# Editing a minibinder against an Aspergillus ribonuclease/ribotoxin

The target is a ribonuclease/ribotoxin from Aspergillus.

Target sequence: MRVSIKSLFVAFLALSSVACHPIAKSPMQQNAEIIDISERDLDARARIRPVNCGGQRFDGSDINGARRQAWAVHEAKARNSYGYNKYPEWYENHEKLFVSTSDLYEYPLTSGGVYSGKGDAGVGHYRVVVNEHNKYMGAMYHPTGLDNRFKLCDVE

Starting binder sequence: NEENEEAIRELEQQIAEKAEELKGKSAEEAKEIRPPVYNYVAIQMDQSDGEEDFKARMIQLAKEFKNQ

Predicted complex (target, then binder):
């Protein structure tokens, strides 16, 4: 019997152990009823699983906060607002850490807060990566004691 | 149409090859084999609005790589 693409892809992911969390937590199955979606809630929700960056954990709100701030800083720079650090900064993907055909940009990722875009304080070693359409693509970090190279953060 | 059906068959073949590669492996082993792909798929699935949206994203990705 030939399996549909959907079934095969789900089977592919399901063959990962239970440690690769059951993806059936997708909100679509839990949302058989009418979802009360206000436009302000659609893209801010924790549809972003946590990541682990060499032992440092960031949850979906940390990630989404950094993503939204990166866009806000991008827009502020486009309006000739000054005083911002170099972020969001183009990321070449030299280490081949992300799957994307679009340009990628990095922005500091912090736990329990959001890097403002100004100054060197709080830049740290962790980055959220977004594409040119402000879509979350993953996270990466500079390992302690290494030069400028990045490692991929693991999704939980 | 005929072009979409051919692209779907090609995607099915690639998925079958990948599934065979991962047969019998744990989640941690699977992550280590193809971490960027694993992470991308997980992120796209979390962001998708149903099985049809997820399938469309995977098909679009395959088309983009074929054109590069």

All structures and outcomes here are computational predictions, untested by experiment.

## K31->I + N39->H

All told, the K31->I + N39->H variant is predicted to bind far more weakly than its parent, the starting design. In the parent's helix 2, K31 hydrogen-bonds to the backbone of target V155, while N39 bonds to that of target C153 and packs against L152 and V155. The variant cannot be placed reliably. Isoleucine's side chain cannot hydrogen-bond and histidine is bulkier than asparagine, so either edit could be responsible.

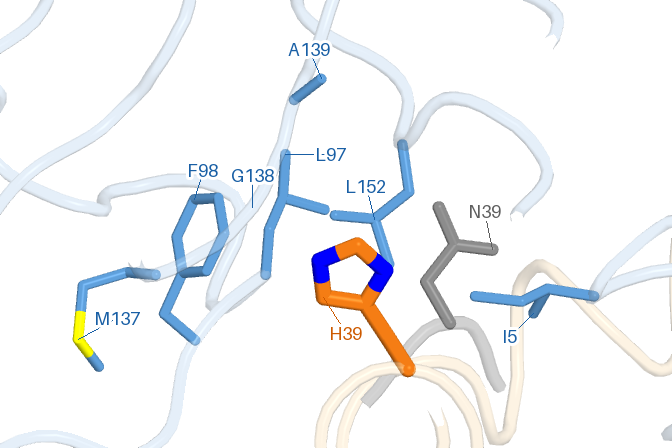
Binder edit N39->H, with the old side chain gray, the new one orange and target residues, including M137 and L152, blue. These views use one predicted model apiece and draw its polar contacts as dashes; the discussion ignores those that don't recur across predictions.

## I8->F + L11->Y

Carrying I8->F + L11->Y, the binder is expected to attach about as firmly as the parent, which is retained. Although the pose shifts, neither helix 1 position has a stable target contact before or after, so the aromatic rings appear to add nothing to the interface.

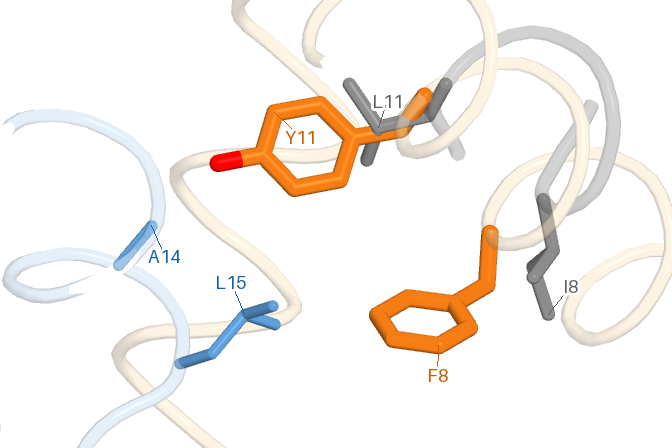
Binder edits I8->F + L11->Y, with target A14 and L15.

## S26->P + K55->A

Variant S26->P + K55->A is predicted to lower affinity and is discarded. Neither the parent's loop residue S26 nor its helix 3 residue K55 consistently touches the target, yet the variant has no dependable pose. Direct contacts do not explain this loss.

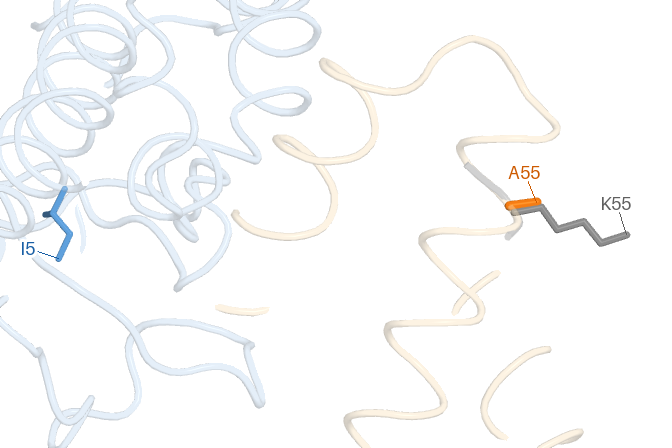
Binder edit K55->A, with target I5.

## N39->T + A42->L

The N39->T + A42->L variant binds much more weakly in the prediction and is set aside. In the parent's helix 2, N39 bonds to the backbone of target C153, and A42 grazes target R49 and V155. No reliable complex emerges after the edits. Short, branched threonine may be unable to reproduce asparagine's bond. Both N39 replacements accompany large losses, suggesting a need for its particular geometry, though neither is tested alone.

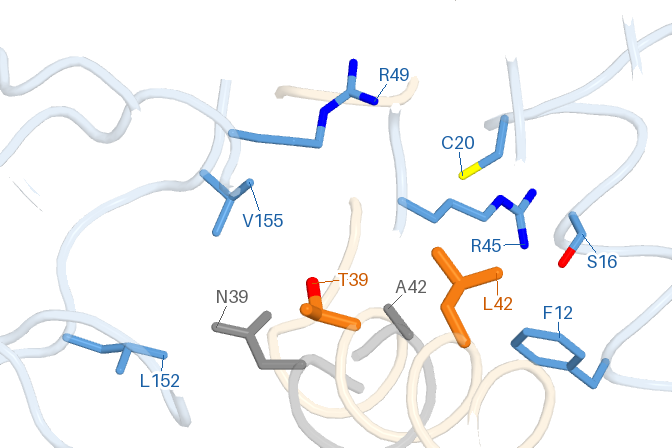
Binder edits N39->T + A42->L, with target residues including R49, L152 and V155.

## Q47->P + D49->A

With Q47->P + D49->A, the binder is expected to attach far less firmly, so the parent stands. Binder Q47, in helix 2, lightly touches target R47 and I48, and binder D49, in the following loop, forms a salt bridge with target R47. The variant's placement is uncertain. Alanine removes the bridging charge and proline can distort a helix, so both may contribute.

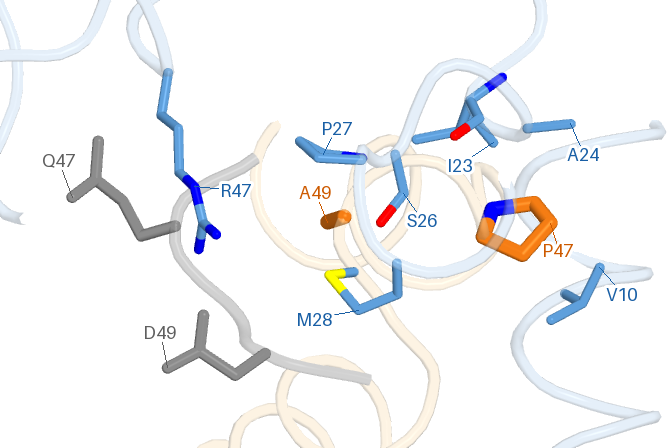
Binder edits Q47->P + D49->A, with target residues including M28 and R47.

## A27->L + F54->Y

Variant A27->L + F54->Y is computed to be affinity-lowering and is dropped. Neither binder position steadily engages the target in the parent. In a shifted pose, L27 in helix 2 brushes target L15, while Y54 in helix 3 packs against and hydrogen-bonds to target S16. These added contacts leave the decline unexplained.

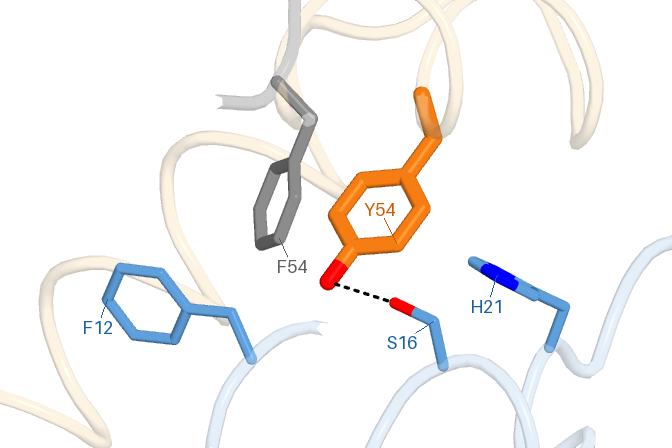
Binder edit F54->Y, with target F12, S16 and H21.

## V37->T + K55->I

Overall, the V37->T + K55->I variant is modelled as binding far more weakly and is not kept. The parent's V37, in helix 2, just reaches target V99, and its K55 has no regular partner. The variant lacks a trustworthy pose. Threonine's hydroxyl may suit a nonpolar setting poorly, but both replacements of binder K55 also accompany losses, so that lysine could matter indirectly.

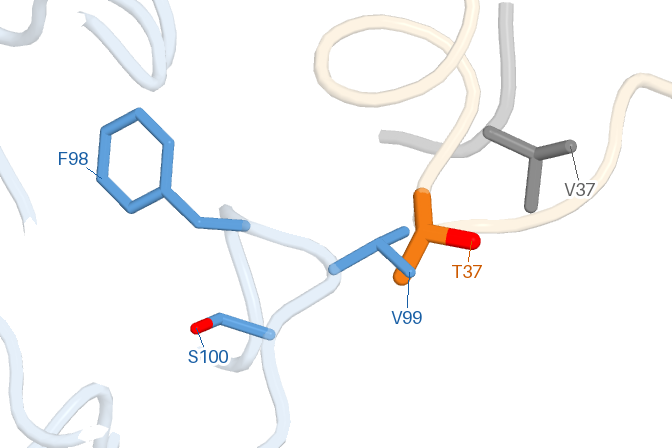
Binder edit V37->T, with target F98, V99 and S100.

## Q14->E + P35->A

Carrying Q14->E + P35->A, the binder is predicted to attach more firmly, and it becomes the parent. Binder position 14, in helix 1, has no stable contact in either form, and position 35 still grazes target L152. The pose shifts, and binder Y38 gains packing against target H21. Replacing proline may relax helix 2, although the two edits' effects cannot be separated.

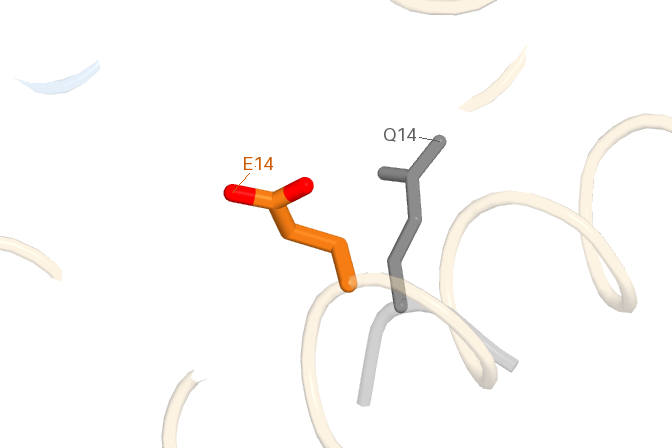
Binder edit Q14->E, with no target residue near enough to draw.

## D46->S + F65->T

Variant D46->S + F65->T reduces computed affinity and is not adopted. Binder D46, in helix 2, packs against target R49 and forms a salt bridge with it. Serine keeps the packing and bonds to the backbone of target R47, but lacks the charge, a plausible cost. In the binder's helix 3, F65 skims target V99 and T101, whereas T65 rests against target K6.

As the pose shifts, binder N39 gains a bond to the backbone of target M137, and binder A42 packs against target V155. However, binder P36 loses its packing with target L152, as does binder Y38 with target H21 and V155.

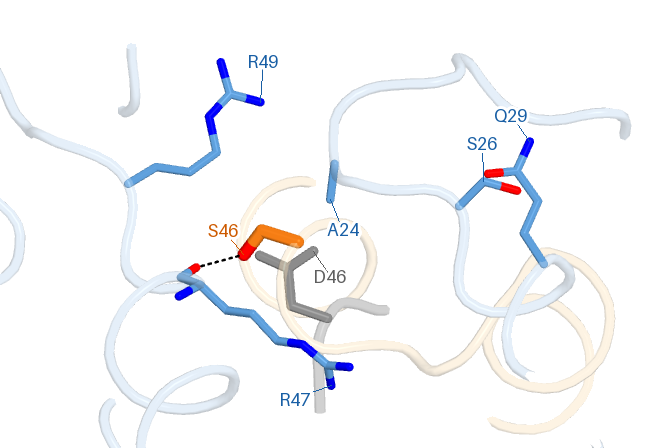
Binder edit D46->S, with target residues including R47 and R49.

## L61->P + E64->N

On balance, the L61->P + E64->N variant is predicted to bind more weakly, leaving the parent in place. In the parent's helix 3, L61 packs against target V99 and E64 hydrogen-bonds to target T101. Afterwards P61 has no lasting contact and N64 only brushes target E132 and H133. Proline may disrupt the helix.

The shifted pose brings binder I43 against target V155 and bonds the backbone of binder K63 to target H133. It also puts binder R57 near target K135, where the positive charges may repel.

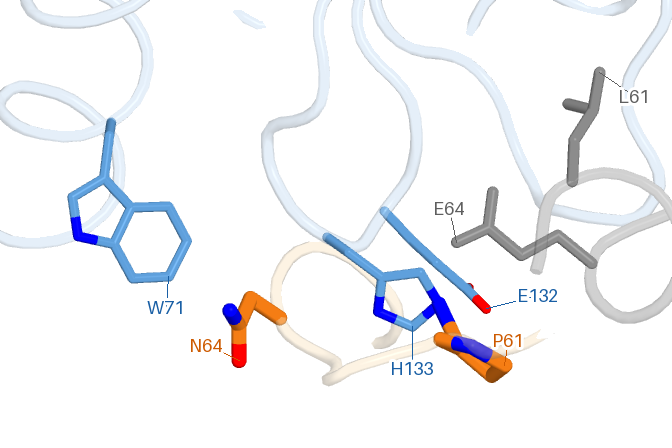
Binder edits L61->P + E64->N, with target W71, E132 and H133.

## I8->L + I43->Q

With I8->L + I43->Q, the binder is expected to hold much less firmly, and the edits are dropped. Binder position 8 still lacks a steady partner. In helix 2, Q43 packs against target Y136 as I43 does, but the binder adopts a different pose. A polar amide probably suits that aromatic neighbour less well than isoleucine, though the edit is not isolated.

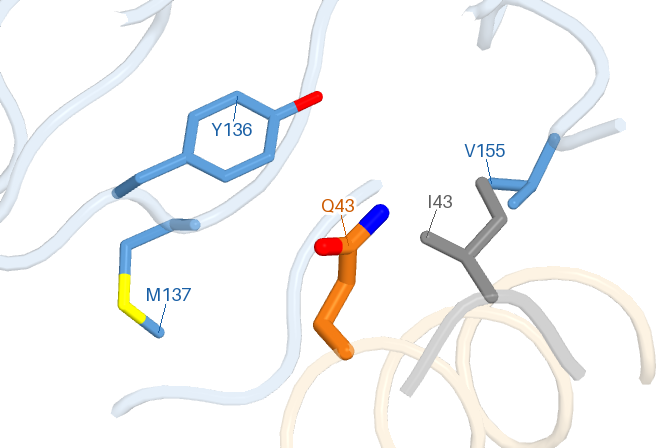
Binder edit I43->Q, with target Y136, M137 and V155.

## I43->Y + E64->S

Variant I43->Y + E64->S is predicted to lower affinity sharply and is rejected. The parent sets I43 against target Y136 and bonds E64 to target T101, while the variant has no well-defined placement. Tyrosine may be too bulky at position 43, and serine too short to preserve the bond.

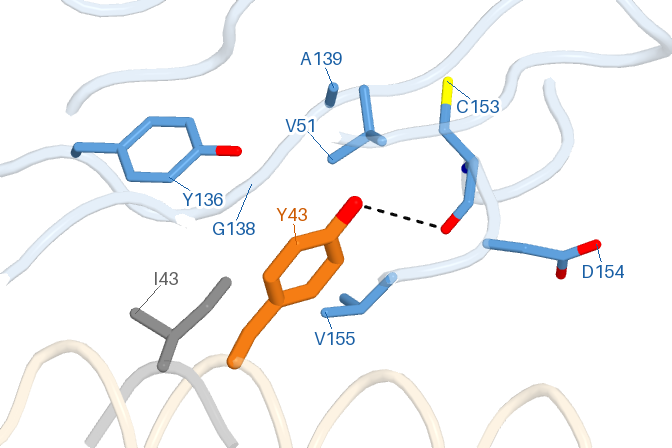
Binder edit I43->Y, with target residues including Y136, C153 and V155.

## R9->A + F54->I

All told, the R9->A + F54->I variant is modelled as binding more strongly, and it becomes the parent. Neither binder position, in helices 1 and 3 respectively, contacts the target consistently before or after. The pose is different, so an indirect effect through the binder's helices is possible, but contacts at the edited sites offer no explanation.

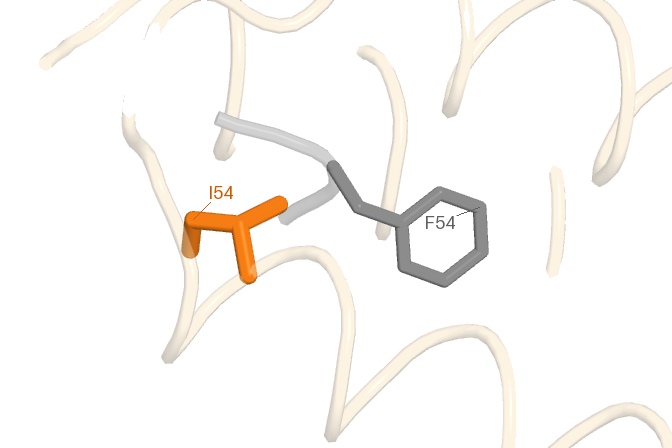
Binder edit F54->I, with no target residue within drawing distance.

## A35->E + D46->S

Carrying A35->E + D46->S, the binder is predicted to attach far less firmly, so the parent remains. Binder position 35 touches target L152 only lightly either way. The parent's D46 packs against target R47, I48 and R49, engaging R49 through both a salt bridge and a bond to its backbone, whereas serine merely grazes R47 and R49.

Binder N39 also loses its bond to target C153 and its packing with V155, and binder Y40 loses its packing with target M137. Both variants containing D46->S fare worse, which points to the carboxylate without clearing the accompanying edits.

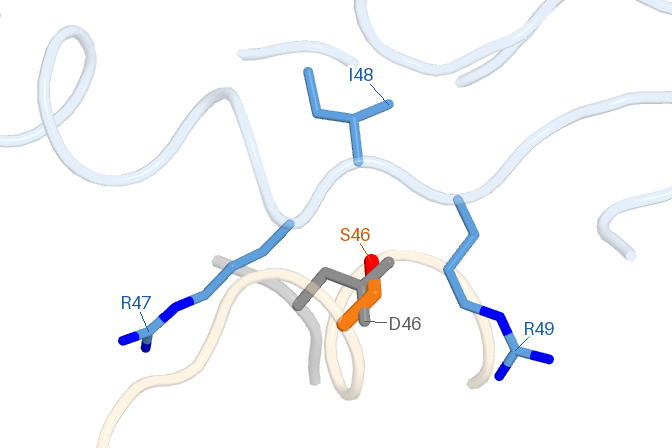
Binder edit D46->S, with target R47, I48 and R49.

## L11->Y + D49->K

Variant L11->Y + D49->K is computed to be strongly affinity-lowering and is discarded. Binder position 11 skims target V99 with either side chain, while lysine at binder position 49 reduces the salt bridge with target R47 to a glancing contact. Charge reversal beside arginine is the likelier cause, since L11->Y appears tolerated in an earlier parent and the variant containing D49->A also suffers badly.

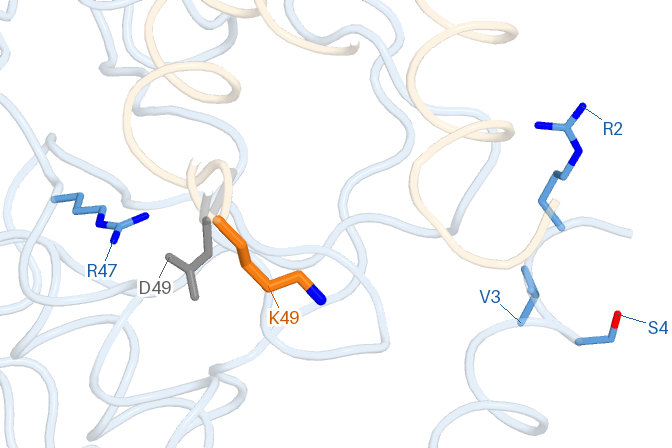
Binder edit D49->K, with target R2, V3, S4 and R47.

## E3->D + E21->L

The E3->D + E21->L variant is predicted to bind much as the parent does and is not carried forward. In the binder's helix 1, position 3 has no persistent contact in either form, and leucine gives up E21's faint touch on target K96. That contact seems to contribute little.

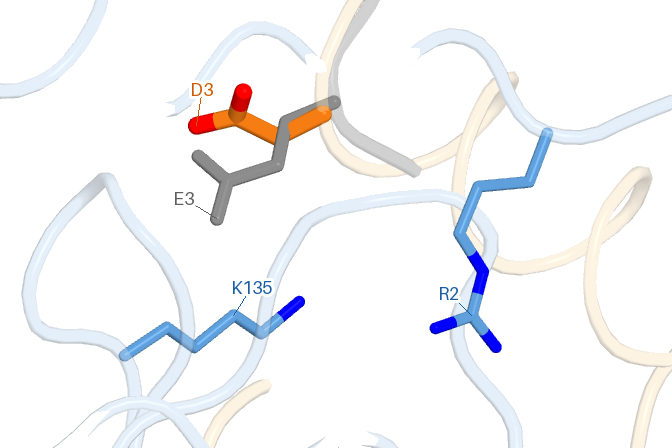
Binder edit E3->D, with target R2 and K135.

## E10->R + A42->M

With E10->R + A42->M, the binder is expected to attach more firmly, and it becomes the parent. In helix 1, binder E10 hydrogen-bonds to the side chain and backbone of target T101. Arginine keeps the packing against T101 but bonds to the backbone of target S100 instead. Binder M42, like A42, lies against target R49 and V155, where its longer, flexible side chain may fill space better.

The pose shifts, adding packing between binder E6 and target T101, and between binder Q47 and target K135. Neither edit can be credited alone.

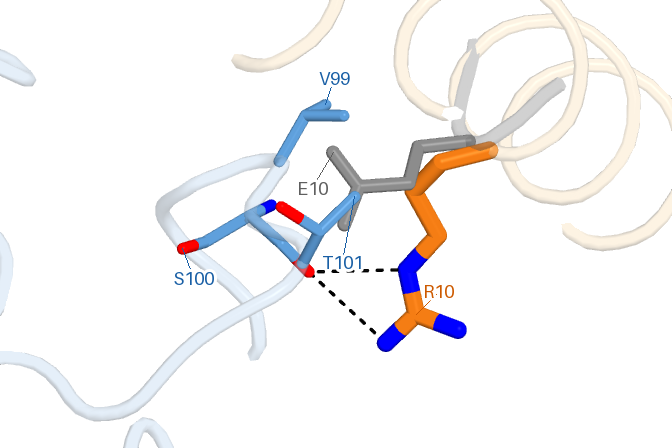
Binder edit E10->R, with target V99, S100 and T101.

## Y40->I + K63->I

Variant Y40->I + K63->I greatly lowers predicted affinity and is not retained. The parent's Y40, in helix 2, packs against target V99 and M137, whereas its K63, in helix 3, has no stable contact. The variant cannot be positioned with confidence. Losing a broad ring against these nonpolar side chains is the more direct explanation, though an unproven one.

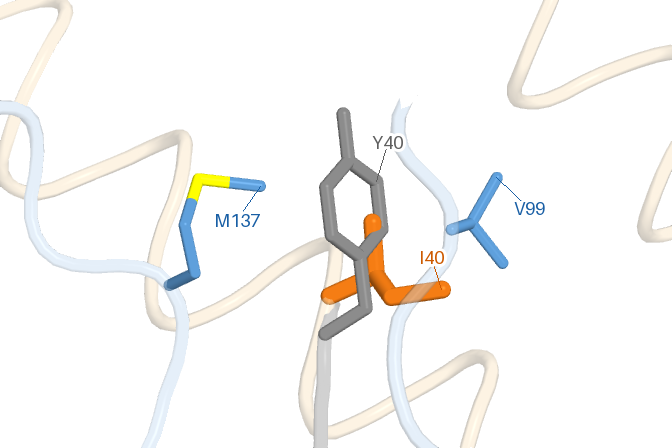
Binder edit Y40->I, with target V99 and M137.

## R9->A + E10->R + Q14->E + P35->A + A42->M + F54->I

The best design overall carries these six edits. It is predicted to bind far more strongly than the starting design, through a confidently modelled interface.

Final binder sequence: NEENEEAIARLEQEIAEKAEELKGKSAEEAKEIRAPVYNYVMIQMDQSDGEEDIKARMIQLAKEFKNQ

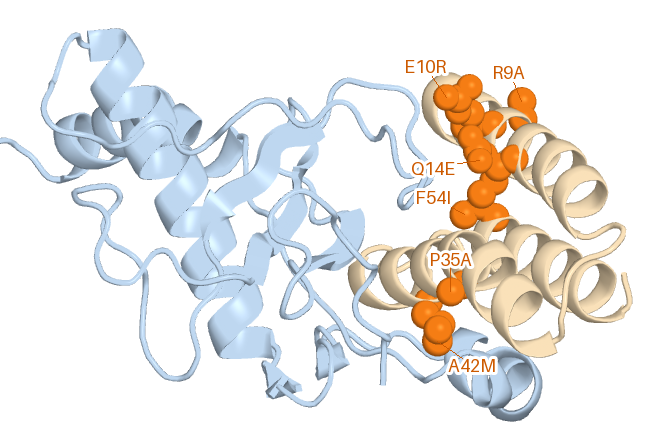
The whole final complex, with the target pale blue, the binder pale orange and side chains that differ from the start as orange spheres.

The predictions favor an interface carried by the binder's helix 2, with nonpolar and aromatic side chains of fitting size. Binder P36 meets target L97 and L152, Y40 covers target V99 and M137, M42 lies against target R49 and V155, and I43 meets target Y136 and V155. Among them, binder amides supply hydrogen bonds: N39 to the backbone of target C153, Q44 to target K135, and Q47 to the backbone of target Y136. Acidic side chains are favored at binder positions 46 and 49, opposite target R49 and R47 respectively. In helix 1, the long side chains of binder E6, R10 and E14 extend the interface over the target loop from V99 to T101.

Because the edits come in pairs, preferences at single positions remain inferences. With that caution, the predictions disfavor replacing the binder's N39, removing its ring at position 40, placing a polar or bulky aromatic residue at 43, or giving up the negative charge at 46 or 49. They also argue against new prolines at binder positions 26, 47 and 61 and against replacing K55, since even positions without a steady target contact can alter the modelled binding.